# Nanobody variants against a DUF2007 domain protein

A lone arginine stands out among the acidic and nonpolar side chains along one helix of the target, a DUF2007 domain-containing protein from Sphingosinicellaceae. All structures and binding outcomes here were computed, and none was measured.

Target sequence: MALVELETLYDVALAEIMRSALEADGIPAMLFESNFGSLIGGGFPGIRLMVLEDDVAAARRALDLPAIQASN

Starting nanobody: QVQLQESGGGLVQAGGSLRLSCAASGRTSSINTMGWFRQAPGTEREFVAAITWKSGSTYYADSVKGRFTISIDKAKNTVYLQMNSLKPEDTAVYYCAAAVNDPYGDPSLYWGQGTQVTVSS

Co-folded model of the target and the binder:
């Protein structure tokens, strides 16, 4: 069982709502920091939206994201 | 592109109820998920509840589970937050949010202007 990144998001509230949408559809999701708090001026390096490897396709469909090869 | 208008906030005594509404307009066909956040003075904005547009599945912050209910009326492009058993710590500005996914673009989030909810003890 491995966690993989769906997206790196640069808005905490967006990350929270996307994680909650996945949980609401029965897909466990986690938010990992990526150099959180290191940016000057109120920005931050990003929040990684993580799901189980086996859930990637379902998660991308649930969030209406592009196919895995082109998503950010 | 998406405009959100909240209503229904106000002053209520502890133990009381309020129902918030958030009407979406503009390019609403791109909305994936709608939700509510809240922010009290001197705190970070925190997640309250979300509902997925297509399936209607819901998710709640632990602090509001069992007291708040999120729902949608797709015909009106409106999300509701029924808040029961209100506590003084629920006092905050409540913000409606809509997560929009364009198949060819990055995800984005739109916010309403907020509606004040004040719960007196």
């Amino acid at each position: 069982m491995a966690l993989v990144e769906l997206e790196t998001l640069y808005d905490v509230a967006l990350a929270e709502i996307m994680r909650s949408a996945l949980e609401a559809d029965g897909i466990p999701a986690m938010l990992f920091e990526s150099n959180f708090g290191s940016l000057i001026g109120g920005g931050f390096p990003g929040i990684r939206l993580m799901v189980l490897e086996d859930d990637v396709a379902a998660a991308r469909r649930a969030l209406d994201l592009p196919a895995i090869q082109a998503s950010n | 592109q998406v405009q959100l208008q909240e209503s229904g906030g106000g002053l209520v005594q502890a133990g009381g109820s309020l129902r918030l509404s958030c009407a979406a307009s503009g390019r609403t066909s791109s909305i994936n998920t709608m939700g509510w956040f809240r922010q009290a003075p001197g705190t970070e904005r925190e997640f309250v509840a979300a509902i997925t547009w297509k399936s209607g599945s819901t998710y709640y912050a632990d602090s509001v589970k069992g007291r708040f209910t999120i729902s949608i009326d797709k015909a009106k492009n409106t999300v509701y937050l029924q808040m029961n058993s209100l506590k003084p710590e629920d006092t905050a500005v409540y913000y409606c949010a809509a997560a929009v996914n364009d198949p060819y673009g990055d995800p984005s989030l739109y916010w309403g202007q907020g509606t004040q909810v004040t719960v007196s003890s």

Nanobody positions are numbered sequentially along the chain. Every mutation was made in the nanobody, on the running best at the time, beginning with a design that had no reliable pose on the target.

## 1. L109Y

L109, in CDR3, had no dependable contacts when tyrosine replaced it. The result was a predicted loss. The pose remained uncertain, leaving no structural explanation.

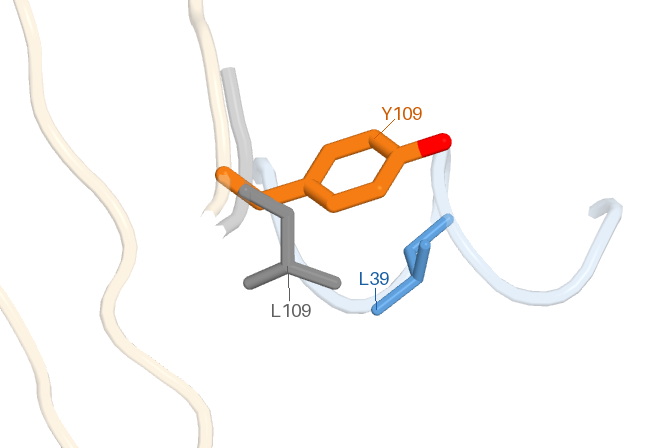
L109Y beside target L39, with the old binder overlaid on the new pose, the old side chain gray, the new one orange and target residues blue. These views use one predicted model apiece and draw its polar contacts as dashes; a bond that most other predictions lack is treated as absent in the text.

## 2. T58L

Leucine replaced CDR2 residue T58, whose partners were also unknown. A loss was predicted, and the variant still had no trustworthy placement.

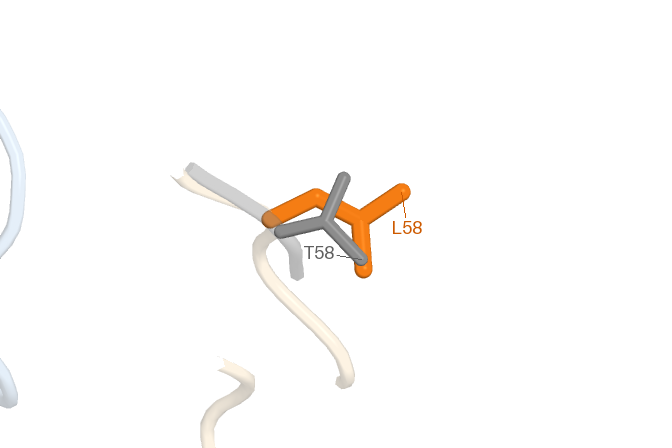
T58L, with the old binder overlaid on the new pose and no target residue near enough to draw.

## 3. S55G

This mutation removed the side chain of S55, a CDR2 residue with no established contacts. It brought a predicted loss. Glycine loosens loops, but without a reliable pose the cause stayed unclear.

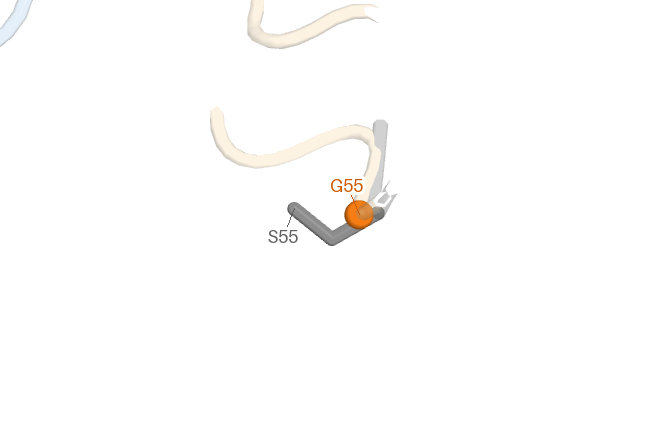
S55G, with the old binder overlaid on the new pose and no target residue in range.

## 4. S57T and N101Y

S57 in CDR2 gained a methyl group and N101 in CDR3 became aromatic; neither had known partners. The pair gave a predicted loss. No settled pose emerged, and their effects could not be separated.

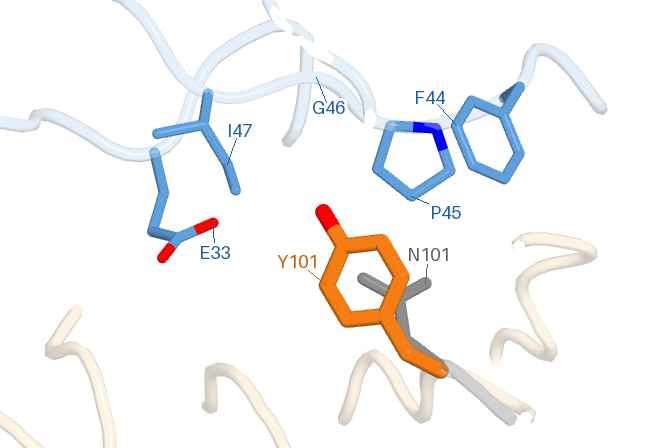
N101Y near target E33, F44, P45, G46 and I47, with the old binder overlaid on the new pose.

## 5. Y59E

Glutamate replaced Y59 in CDR2, another residue without defined contacts. A large predicted gain made this variant the running best. The nanobody now had a credible pose, with E59 against target S20. That contact hardly explained so large a change, which may have reflected the whole nanobody settling into place.

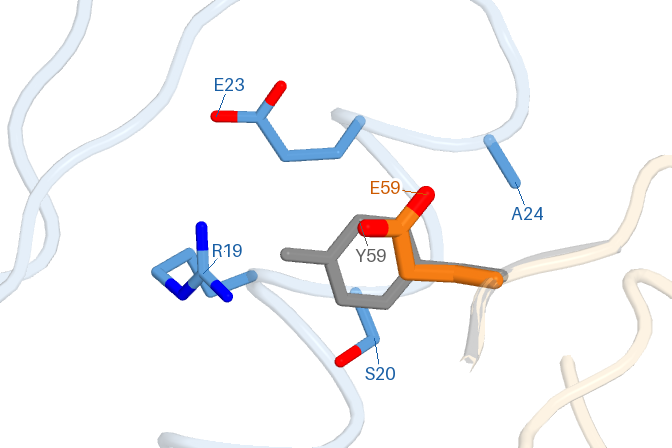
Y59E with target R19, S20, E23 and A24.

## 6. N32D

N32, in CDR1, hydrogen-bonded to target D64 and the backbone of A62, and lay against L63. Swapping it for aspartate caused a large predicted loss. The pose became unreliable, probably because aspartate lacks the amide's hydrogen-bond donor and would put a negative charge beside target D64.

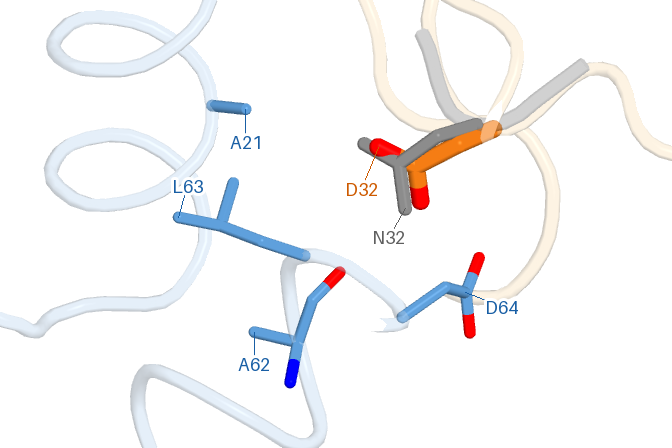
N32D overlaid on the earlier pose, with target A21, A62, L63 and D64.

## 7. A50Q and D102Y

A50 in CDR2 grazed target I17 and S20, while D102 in CDR3 had no consistent partner. Changing them to glutamine and tyrosine produced a large predicted loss. The defined pose disappeared. Crowding at position 50 was plausible, though this variant could not single out either mutation.

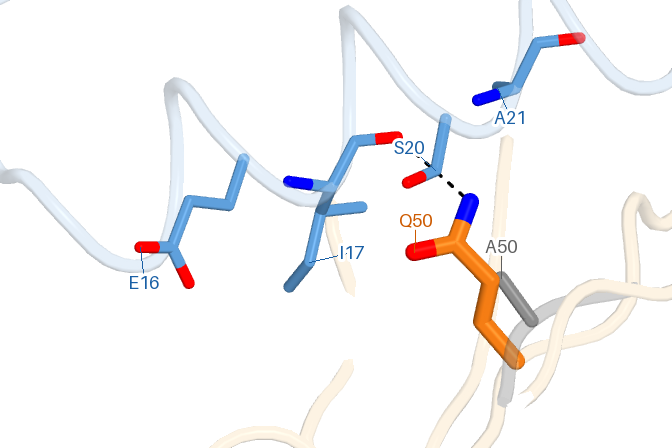
A50Q with target E16, I17, S20 and A21.

## 8. S108A and L109M

In CDR3, S108 brushed target L14, and L109 rested on A13, L14 and I17. With alanine and methionine in their places, the predicted loss was large. No reliable pose survived. Flexible methionine may have fitted that nonpolar patch less well than branched leucine, but the missing serine hydroxyl could also have mattered.

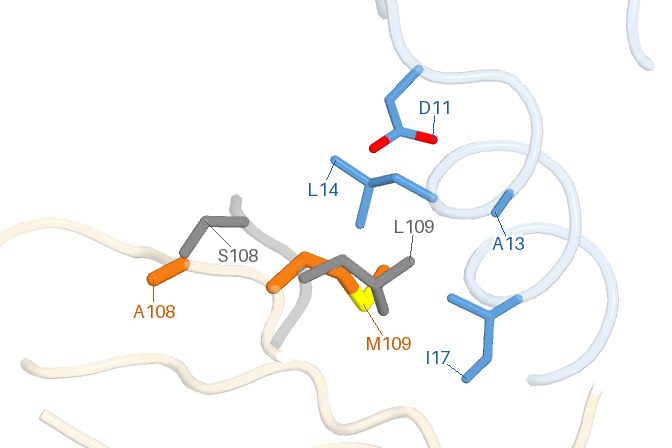
L109M and S108A overlaid on the earlier pose, with target D11, A13, L14 and I17.

## 9. T58W

Tryptophan replaced T58, which only skimmed target A24. Predicted binding was essentially unchanged, and the running best stood. W58 made the same faint contact, suggesting that its ring pointed away from the interface.

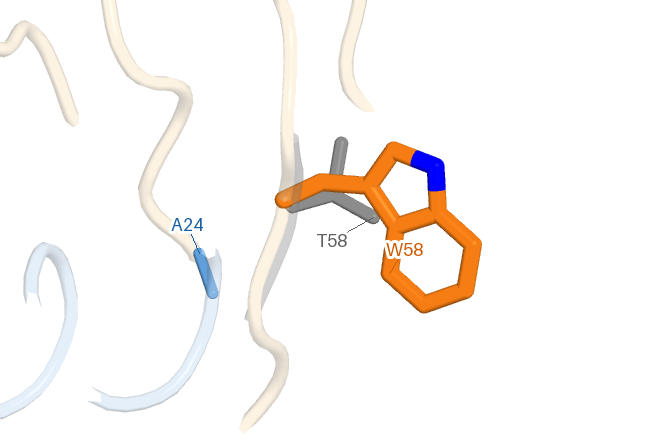
T58W with target A24.

## 10. A50Q

Here glutamine alone replaced A50, with its light contacts to target I17 and S20. A large predicted loss followed. The pose again dissolved, so this mutation was disruptive even without D102Y. There was probably too little room over the helix for a long polar side chain.

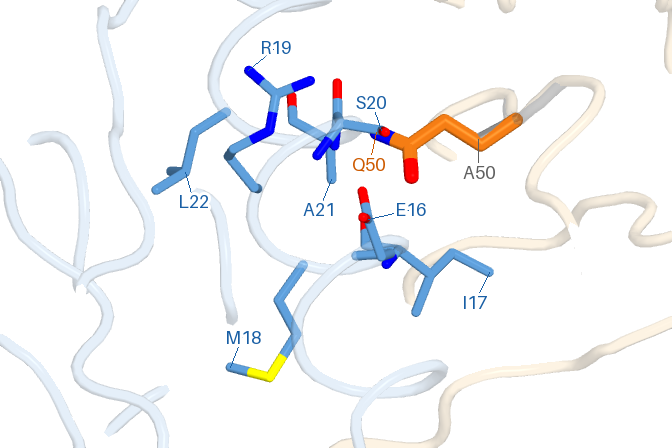
A50Q overlaid on the earlier pose, with target E16 through L22.

## 11. T33E and L109K

T33 in CDR1 sat against target I17 and A21, and L109 covered A13, L14 and I17. Making them glutamate and lysine led to a large predicted loss. The variant could not be placed reliably. Both mutations brought charge to a nonpolar surface, where shedding water would be costly, and either could have been responsible.

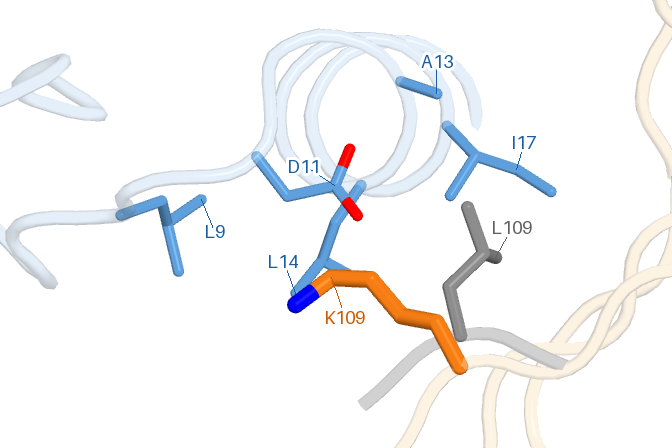
L109K overlaid on the earlier pose, with target L9, D11, A13, L14 and I17.

## 12. A99L

Leucine replaced A99, a CDR3 residue that just reached target L14 and I17. The variant earned a predicted gain and became the running best. L99 packed against target M18, apparently filling hydrophobic space that alanine had left open.

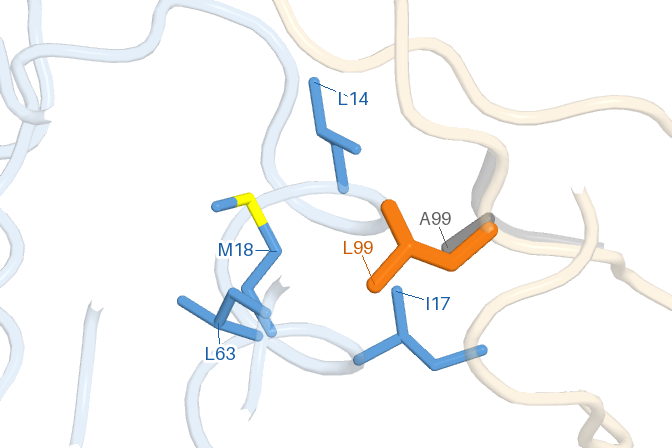
A99L with target L14, I17, M18 and L63.

## 13. M34V and E59Y

M34 in CDR1, which grazed target I17, became valine. E59, by now against target S20, E23 and A24, returned to tyrosine. Together they gave a predicted gain and were carried forward.

V34 still only grazed I17. Y59 kept glutamate's contacts and added a hydrogen bond to target R19, while nanobody K54 lost its bond to the backbone of target R61. The new bond and the removal of a negative charge beside target E23 may have helped. However, tyrosine had also been present in the poorly placed starting design, so any benefit seemed to depend on the other mutations, and V34's share was unknown.

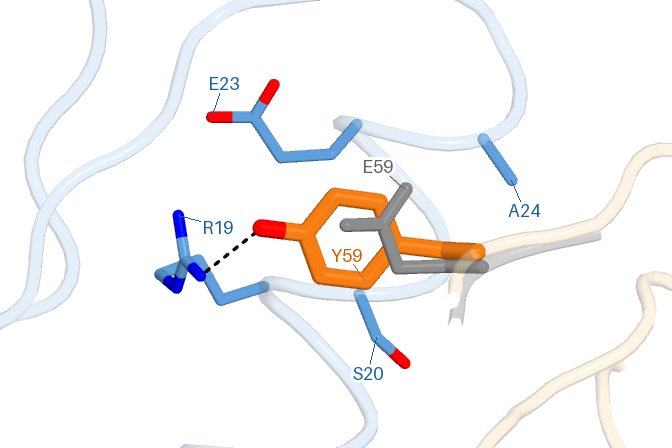
E59Y with target R19, S20, E23 and A24.

## 14. T58A

T58, still at the fringe of target A24, was trimmed to alanine. Neither a gain nor a loss was predicted, so threonine stayed. A58 kept the marginal contact, as tryptophan had, suggesting that size mattered little here in this pose.

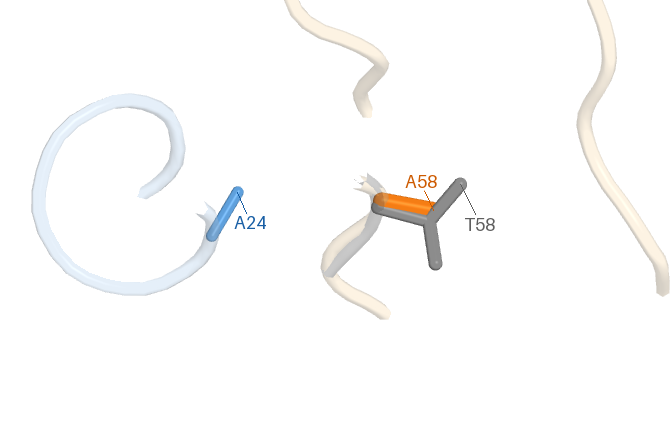
T58A with target A24.

## 15. S57N and N101I

S57 lay against target A24 and hydrogen-bonded to D25; N101 lay against target D64 and bonded to its backbone. Asparagine and isoleucine in their places yielded a predicted gain and a new running best.

N57 preserved both of serine's contacts, while I101 stayed against D64 without the hydrogen bond. Elsewhere, nanobody P107 gained packing on target L14, and nanobody T52 lost its packing on A21. A better seating of CDR3 may have outweighed the lost contacts, but neither mutation was tested alone.

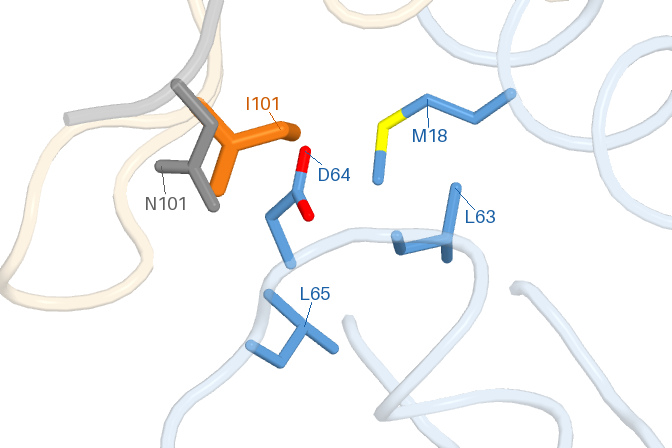
N101I with target M18, L63, D64 and L65.

## 16. T33I

Isoleucine replaced T33, which packed against target I17 and A21. The outcome was a large predicted loss. I33 touched the same residues, so the contacts did not explain it. The spot may have been too tight for a larger side chain, or may have needed threonine's hydroxyl.

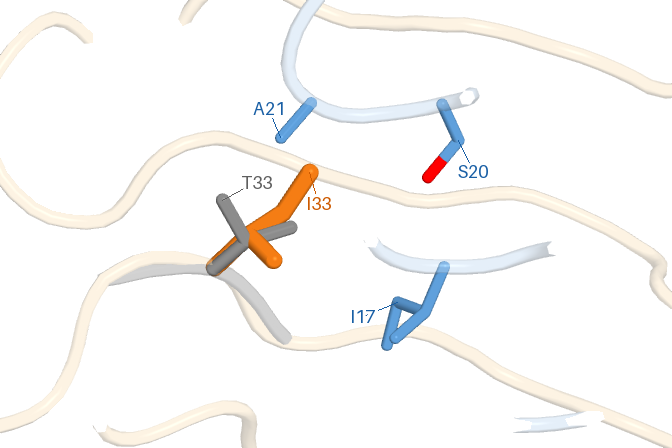
T33I with target I17, S20 and A21.

## 17. V34I

V34, in slight contact with target I17, was lengthened to isoleucine. The prediction held level, and valine was retained. I34 gained no further contact, probably because this position faces mainly into the nanobody's core.

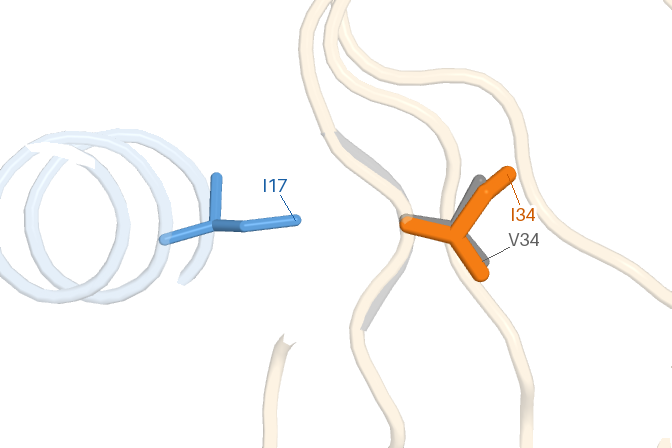
V34I with target I17.

## 18. P103D

Aspartate replaced P103, a CDR3 residue that brushed target P66. No appreciable change was predicted, and the running best was kept. D103 brushed P66 too, and was probably exposed enough for its charge to stay hydrated.

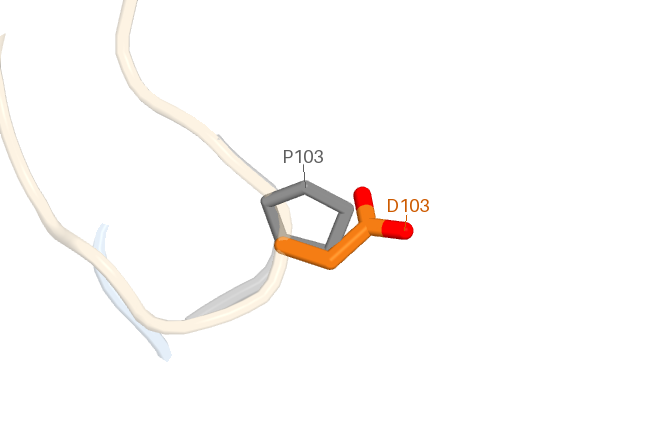
P103D, with no target residue close enough to draw.

## The final design

The best design overall was variant 15, a large predicted gain over the start, with a confidently modelled interface. It carried M34V, S57N, A99L and N101I, with position 59 back at tyrosine.

Final nanobody: QVQLQESGGGLVQAGGSLRLSCAASGRTSSINTVGWFRQAPGTEREFVAAITWKSGNTYYADSVKGRFTISIDKAKNTVYLQMNSLKPEDTAVYYCAALVIDPYGDPSLYWGQGTQVTVSS

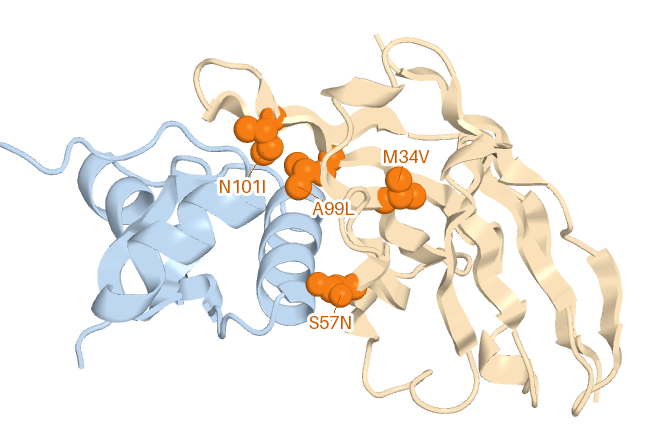
The final complex, with the target pale blue, the nanobody pale orange and side chains that differ from the start as orange spheres.

## What this target wants from a binder

The predictions favored nonpolar cover for target A13, L14, I17 and M18, supplied by nanobody L99, P107 and L109, with framework F37 and W111 against A13. Near target I17, S20 and A21, they favored small side chains: threonine at nanobody position 33 and alanine at 50.

Around that core, the preferred design offered hydrogen-bonding or complementary charged groups. Nanobody N32 bonded to target D64 and the A62 backbone, K54 formed a salt bridge with D64, and N57 bonded to D25. Nanobody Y59 bonded to target R19 while lying across S20, E23 and A24. Nanobody positions 34, 58 and 103 tolerated the substitutions tried in the established pose.

The predictions argued against an acidic residue at nanobody position 32 and extra bulk at 33 or 50. Less conclusively, they also disfavored replacing L109 or placing charge over the helix's nonpolar face.